# Shaping a minibinder for a Variovorax hydrolase

The target is a hydrolase from Variovorax.

Target sequence: MILFLDFDGVLHPEGESHILNGGVDFCFLPRLEALLREFPHVKIVISSSWREQLLYKTLLKPFSSDIRSRILGATPHSGFGLPPPYGQREGEILAWLQIHDAVDEPWVALDDAYWQFDHCKDHLVTCGSFTGFDDKASAELRARFEGISR

Starting binder sequence: MSFQLRLLLEVLRAREEFGVPGLRVVRIRRYGNRIELRIHLGDDVVEAVYFNGIAYVYDKEGRRVERVRVRNLRELAEVAVRAARRLAAQ

A model of the two together, with the target as the first chain:
């Protein structure tokens, strides 16, 4: 199974209160890593817009070494200096699956940008942009990793 | 005052000035000379990108709805908020 992992609004909350309170990037990463350690067969592909502006090595630095070794890469980015159009995140994921001959592989996306998914919404575990990878999102992702219902 | 706070305050000022009290700031990021601002107004998502003195504003379908020169954070915020108001009025 492949997890397509976003950062903003997932690994940390976003919004006005997060900005005003000097919010901490990656504050939910320990929770996600704990879950990933329970499911060692899950591989990770980074789908965050951070991949457009940072070197791959820098992109991986927040992750613990045991989880970092399970990261296969990042989705292809489609814009030089352009924001993603509607459904672009889904398109980047499908492109990665095609490039790697993995179109039939089980996969899930963990993301807050629900409008970035059109035809593949059933693969999406949606985080609230202002709440991130909270208990609800964590329980839903666990169910996907267990292969229990969508 | 931090960069994110400075831009947030300019967006909140523009929100009041242009009469869009439902507008919410979702994301402010800076990567060197590039500034990214995402705002929501109802079901509309507006992505504003500043680079080299120009603001590019996109709707939730990725269509560019503005390309204008801006001189400061106030003008960037005003361009983004006006675009969100215009899109919500459609």
């Amino acid at each position: 199974m492949i997890l397509f992992l976003d950062f903003d609004g997932v690994l940390h909350p976003e919004g006005e209160s997060h900005i005003l309170n000097g919010g901490v990037d990656f504050c939910f990463l320990p929770r996600l890593e704990a879950l990933l350690r329970e499911f060692p067969h899950v591989k990770i592909v980074i789908s965050s817009s951070w991949r457009e502006q940072l070197l791959y090595k820098t992109l991986l630095k927040p992750f613990s070494s045991d989880i970092r070794s399970r990261i296969l890469g990042a989705t292809p980015h489609s814009g030089f200096g352009l924001p993603p159009p509607y459904g672009q995140r889904e398109g980047e994921i499908l492109a990665w699956l095609q490039i790697h001959d993995a179109v039939d592989e089980p996969w899930v996306a963990l993301d807050d940008a629900y409008w970035q998914f059109d035809h593949c919404k059933d693969h999406l575990v949606t985080c609230g942009s202002f709440t991130g990878f909270d208990d609800k999102a964590s329980a839903e992702l666990r169910a996907r990793f267990e292969g229990i219902s969508r | 005052m931090s960069f994110q706070l400075r831009l947030l305050l300019e967006v909140l000022r523009a929100r009041e000035e242009f009469g869009v009290p439902g507008l919410r700031v979702v994301r402010i990021r800076r990567y060197g000379n590039r500034i990214e601002l995402r705002i929501h107004l109802g079901d509309d998502v507006v992505e504003a990108v500043y680079f080299n003195g120009i603001a590019y504003v996109y709707d939730k379908e990725g269509r560019r709805v503005e390309r204008v020169r801006v001189r400061n954070l106030r003008e960037l915020a005003e361009v983004a908020v006006r675009a969100a108001r215009r899109l919500a009025a459609q």

Every structure and binding effect described here is computed rather than measured.

## The first strand and its neighbours

Round 1. What happens when binder arginine 24 changes to glutamine and valine 68 to alanine?

Prediction: The pair far outperforms the starting design in silico and becomes the baseline. Arg24 only grazes target Glu16, whereas Gln24 rests against target Phe130, and binder Arg27 gains a salt bridge to target Asp112. Position 68 has no lasting target contact, but neither replacement is tested alone.

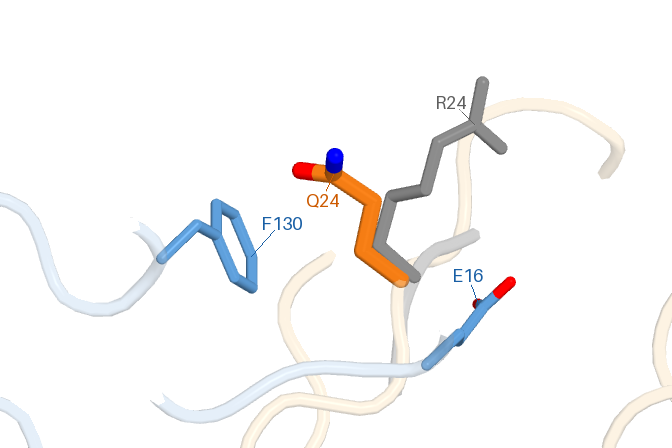
Arginine 24 to glutamine, with the old side chain gray, the new one orange and target Glu16 and Phe130 blue. Throughout, dashed lines are the polar contacts of just the one model drawn; the text counts only contacts that most of the models share.

Round 2. How does the binder fare with leucine 12 to alanine, arginine 27 to glutamine and arginine 34 to aspartate?

Prediction: It is predicted to bind far more weakly than the baseline, and no reliable pose emerges. In the baseline, Arg27 forms salt bridges with target Asp8, Glu14 and Asp112, Arg34 hydrogen-bonds to the backbone of target Gly81, and Leu12 skims target Glu16. Losing positive charge beside the acidic cluster is a plausible cause, though all three replacements may contribute.

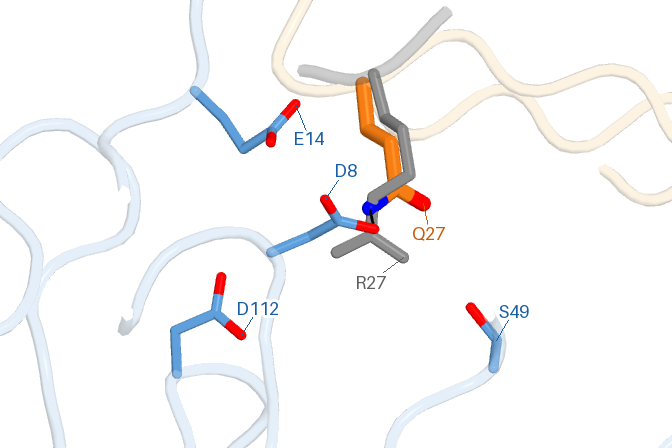
Arginine 27 to glutamine, with target Asp8, Glu14 and Asp112.

Round 3. What does valine 26 to tyrosine do?

Prediction: Predicted binding is about the same, and Val26 stays. Both residues make a backbone hydrogen bond with target Gly15 and touch target Phe130. The ring also reaches target Ser129, while binder Arg27 loses its bridge to target Asp112.

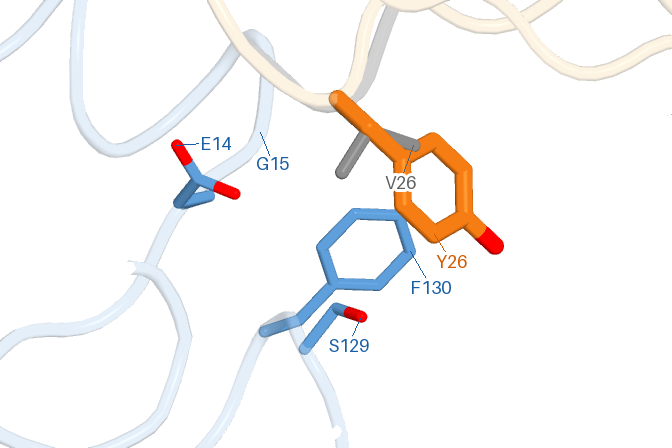
Valine 26 to tyrosine, with target Gly15, Ser129 and Phe130.

Round 4. And valine 26 to asparagine?

Prediction: This replacement is predicted to weaken binding. Asn26 keeps the backbone bond and adds a hydrogen bond to target Ser129, but gives up target Phe130; binder Lys60 also loses target Trp115. Valine and tyrosine both contact the phenylalanine, suggesting that nonpolar contact matters more here than an extra hydrogen bond.

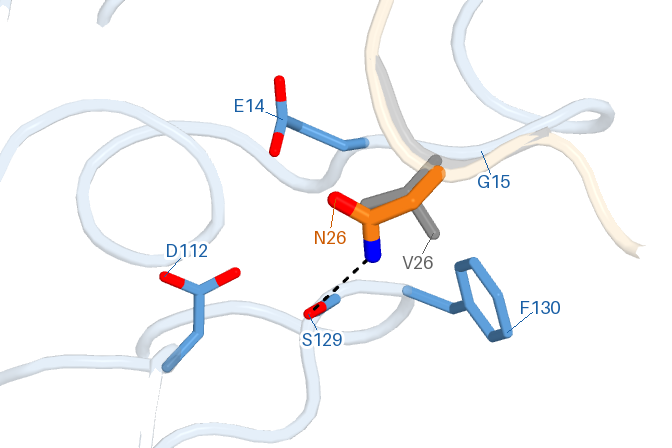
Asparagine replacing valine 26, with target Gly15, Ser129 and Phe130.

Round 5. What follows from combining leucine 12 to asparagine, valine 26 to tyrosine and tyrosine 31 to aspartate?

Prediction: The combination severely underperforms in silico and cannot be placed reliably on the target. Tyr26 alone is tolerated, so suspicion falls on the other replacements. Aspartate removes the ring that lies against target Gln53 and Leu54, while asparagine may unsettle the binder's first helix.

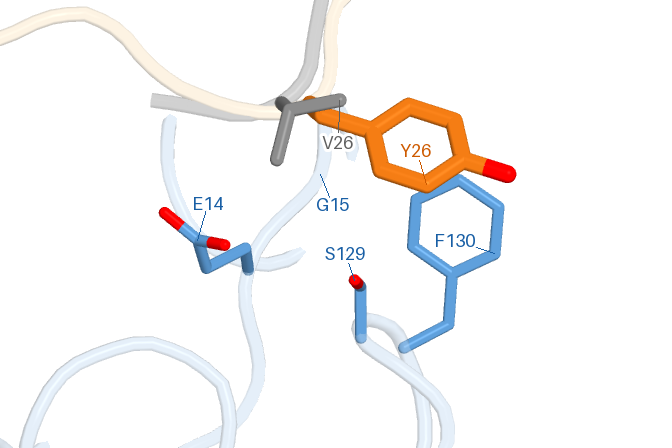
Valine 26 to tyrosine, with target Glu14, Gly15, Ser129 and Phe130.

Round 6. How do arginine 27 to glutamate and arginine 38 to leucine fare together?

Prediction: They are predicted to weaken binding greatly, leaving no trustworthy pose. Glu27 would face the acidic target residues that arginine pairs with, so repulsion is likely. Replacing Arg38, which lies against target Trp115, may add to the damage.

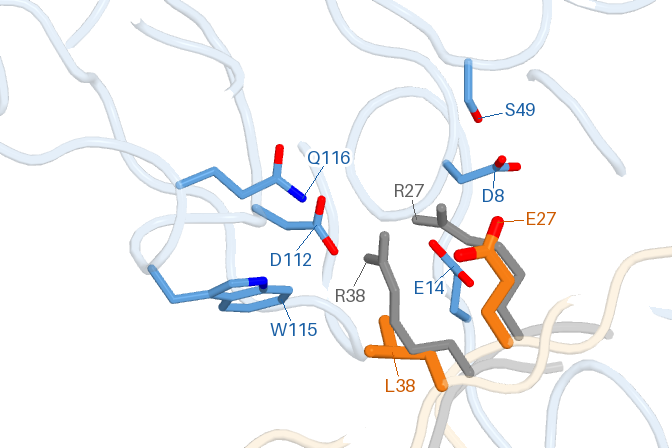
Arginine 27 to glutamate and arginine 38 to leucine, with target Asp8, Glu14, Asp112 and Trp115.

Round 7. What is the effect of valine 25 to lysine?

Prediction: The variant is predicted to bind far more weakly, and its placement is uncertain. Val25 touches target Glu16 and hydrogen-bonds to it through the backbone. Lysine might seem a natural partner for glutamate, but the compact, strand-favoring valine probably holds this stretch in position.

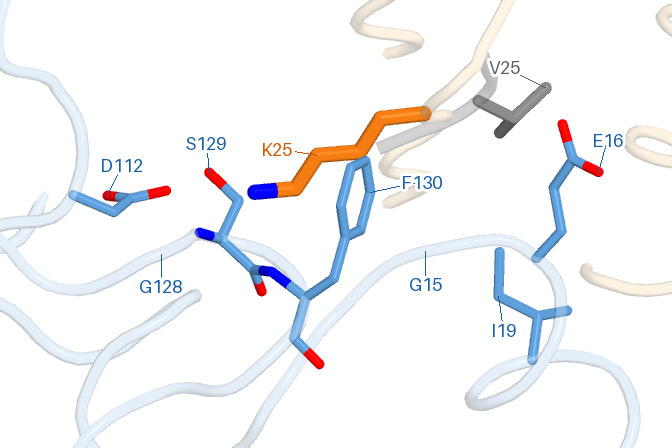
Valine 25 to lysine, overlaid on the earlier design's pose, with target Gly15, Glu16 and Ile19.

## The rim of the interface

Round 8. Does phenylalanine 51 to tyrosine make a difference?

Prediction: The design roughly matches the baseline in silico, and Phe51 stays. Neither ring on the third strand makes sustained contact with the target, so the added hydroxyl appears to have no partner there.

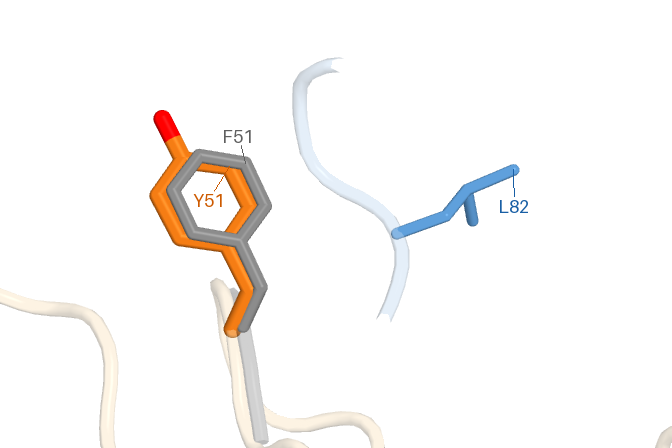
Phenylalanine 51 to tyrosine, with target Leu82.

Round 9. What comes of glutamate 61 to arginine?

Prediction: It is predicted to strengthen binding and joins the baseline. Just before the replacement, this loop position has no persistent target contact. Arg61 leans on target Tyr86, and their backbones share a hydrogen bond. Arginine's flat, charged end suits aromatic neighbours, which may help.

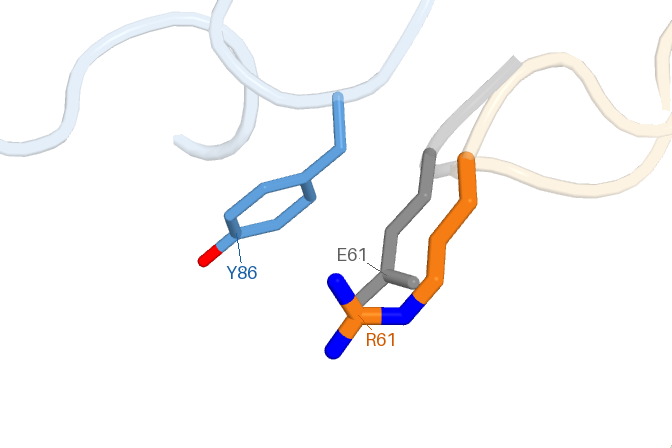
Glutamate 61 to arginine, with target Tyr86.

Round 10. Does leucine 5 to isoleucine make a difference?

Prediction: The variant is predicted to bind more tightly, and Ile5 is carried forward. Either residue, on the first helix, only brushes target Ile19 and Leu20, so the contacts do not explain the gain.

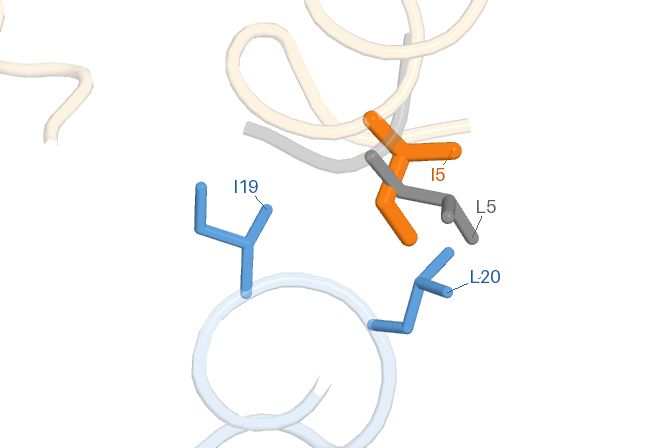
Leucine 5 to isoleucine, with target Ile19 and Leu20.

Round 11. What about asparagine 33 to arginine?

Prediction: Computed binding is essentially unchanged, and Asn33 remains. Neither loop residue engages the target steadily. Binder Val49 and Tyr58 lose contact with target Pro83, apparently at little cost.

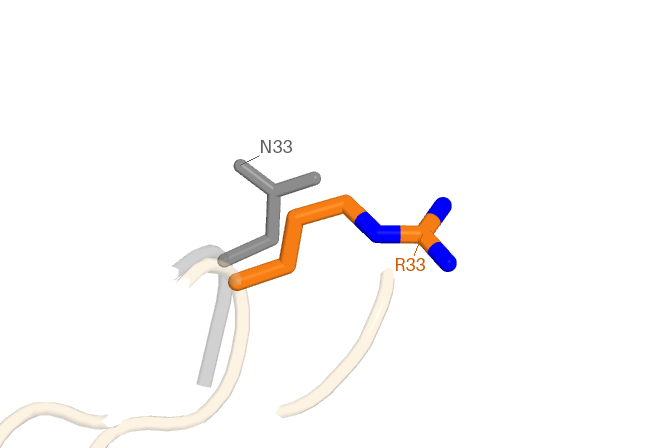
Asparagine 33 to arginine, with no target residue close enough to draw.

Round 12. How does glycine 62 to serine compare?

Prediction: It underperforms the baseline in silico. Gly62 lightly touches target Pro84, Pro85 and Tyr86, whereas Ser62 holds no stable contact. Other contacts shift: binder Arg34 gains a salt bridge to target Glu52, but binder Arg27 loses its bridge to target Asp8 and binder Tyr31 loses target Leu54. Glycine may allow a loop shape that seats the binder better.

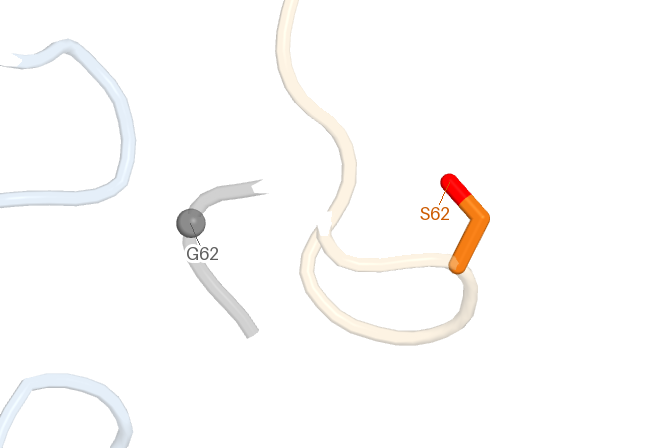
Glycine 62 to serine, with the old binder overlaid on the new pose and no target residue near enough to draw.

Round 13. What does phenylalanine 18 to leucine change?

Prediction: Predicted binding holds level, and Phe18 is retained. This helix position has no regular target partner either way, although binder Val49 loses target Pro83.

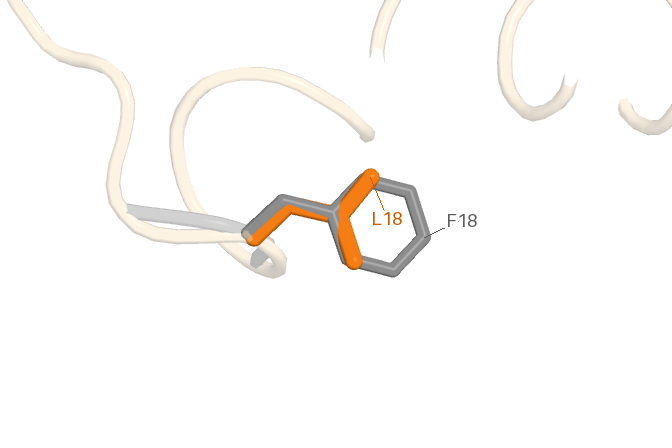
Phenylalanine 18 to leucine, with no target residue within drawing range.

## The sheet face and adjoining helix

Round 14. What results from arginine 27 to tyrosine, arginine 29 to lysine and tyrosine 31 to methionine?

Prediction: The trio is predicted to weaken binding sharply. Tyr27 still touches target Glu14 but forms no salt bridges. Lys29 keeps the bridge to target Asp8 and hydrogen-bonds to target Ser49, yet loses target Asp25, His12 and Trp50. Met31 retains target Gln53 but not Leu54. The thinner charge network is a likely cause, though no single replacement can be blamed.

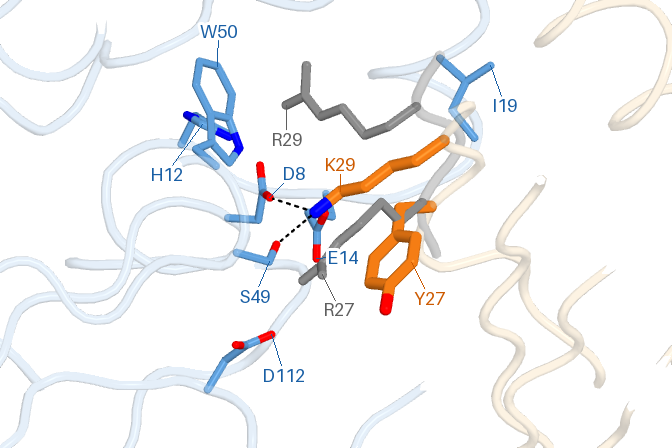
Arginine 29 to lysine and arginine 27 to tyrosine, with target Asp8, His12, Glu14, Ser49 and Trp50.

Round 15. How does leucine 8 to tyrosine fare?

Prediction: It performs about like the baseline in silico, so Leu8 stays. Tyr8 preserves the helix's contacts with target Glu16, Ile19 and Leu20 and adds a hydrogen bond to that glutamate. Binder Arg15 and Val25 lose their polar bonds to the same residue, perhaps cancelling the gain.

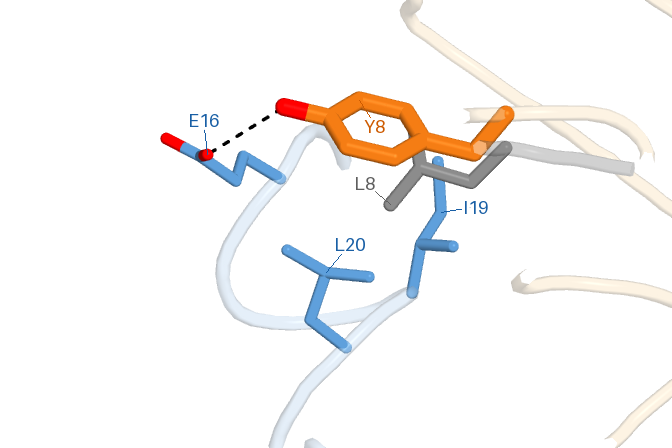
Leucine 8 to tyrosine, with target Glu16, Ile19 and Leu20.

Round 16. What results from tyrosine 31 to phenylalanine, histidine 40 to methionine and valine 49 to tyrosine?

Prediction: Together they outperform the baseline in silico, and all are kept. Phe31 adds target Trp50 to its contacts with Gln53 and Leu54. Met40 lies against target Trp115, as histidine does, and Tyr49 trades target Pro83 for Phe80 and Gly81. Broader nonpolar contact may explain the gain, despite a lost backbone bond between binder Val25 and target Glu16, but the credit cannot be divided.

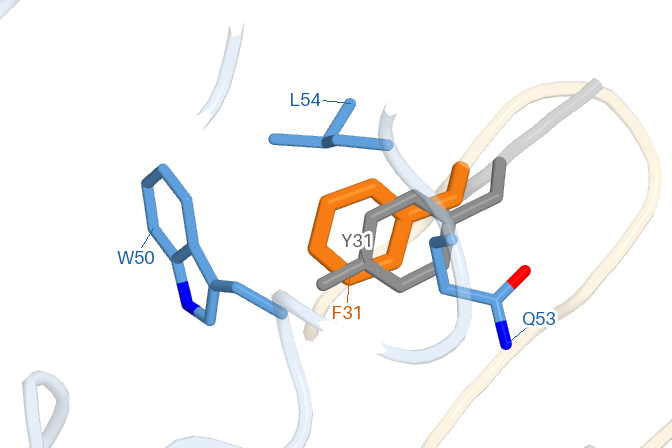
Tyrosine 31 to phenylalanine, with target Trp50, Gln53 and Leu54.

## The whole interface

The best design carries the replacements from rounds 1, 9, 10 and 16. It has a confidently modelled interface and far outperforms the start in silico.

Final binder sequence: MSFQIRLLLEVLRAREEFGVPGLQVVRIRRFGNRIELRIMLGDDVVEAYYFNGIAYVYDKRGRRVERARVRNLRELAEVAVRAARRLAAQ

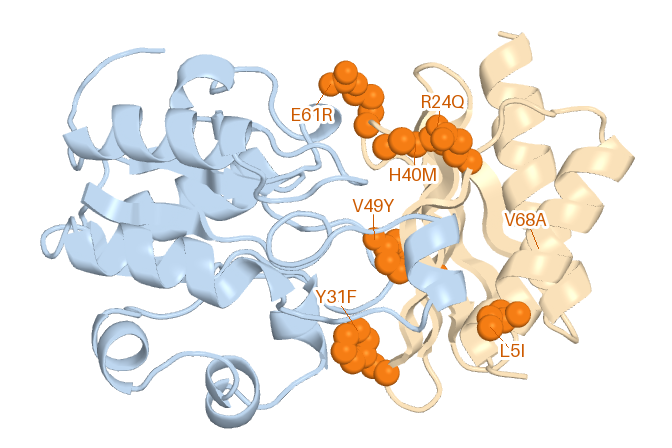
The final complex, with the target pale blue, the binder pale orange and side chains that differ from the start as orange spheres.

The predictions favor a binder whose first strand hydrogen-bonds to target Gly15 and Glu16 and presents Arg27 and Arg29 to target Asp8, Glu14 and Asp25. That strand does best with valine at 25 and a side chain at 26 that covers target Phe130, as binder Gln24 also does. On the helix, binder Leu8 meets target Ile19 and Leu20, binder Arg15 pairs with target Glu16, and isoleucine is preferred at 5.

As a group, aromatic rings at binder positions 31 and 49 and methionine at 40 suit the surfaces around target Trp50, Phe80 and Trp115. Binder Arg61 is also favored, although its contact with target Tyr86 does not persist in the final model.

The predictions argue against lysine at binder position 25, asparagine at 26, serine at 62, and combinations that remove Arg27 or the ring at 31.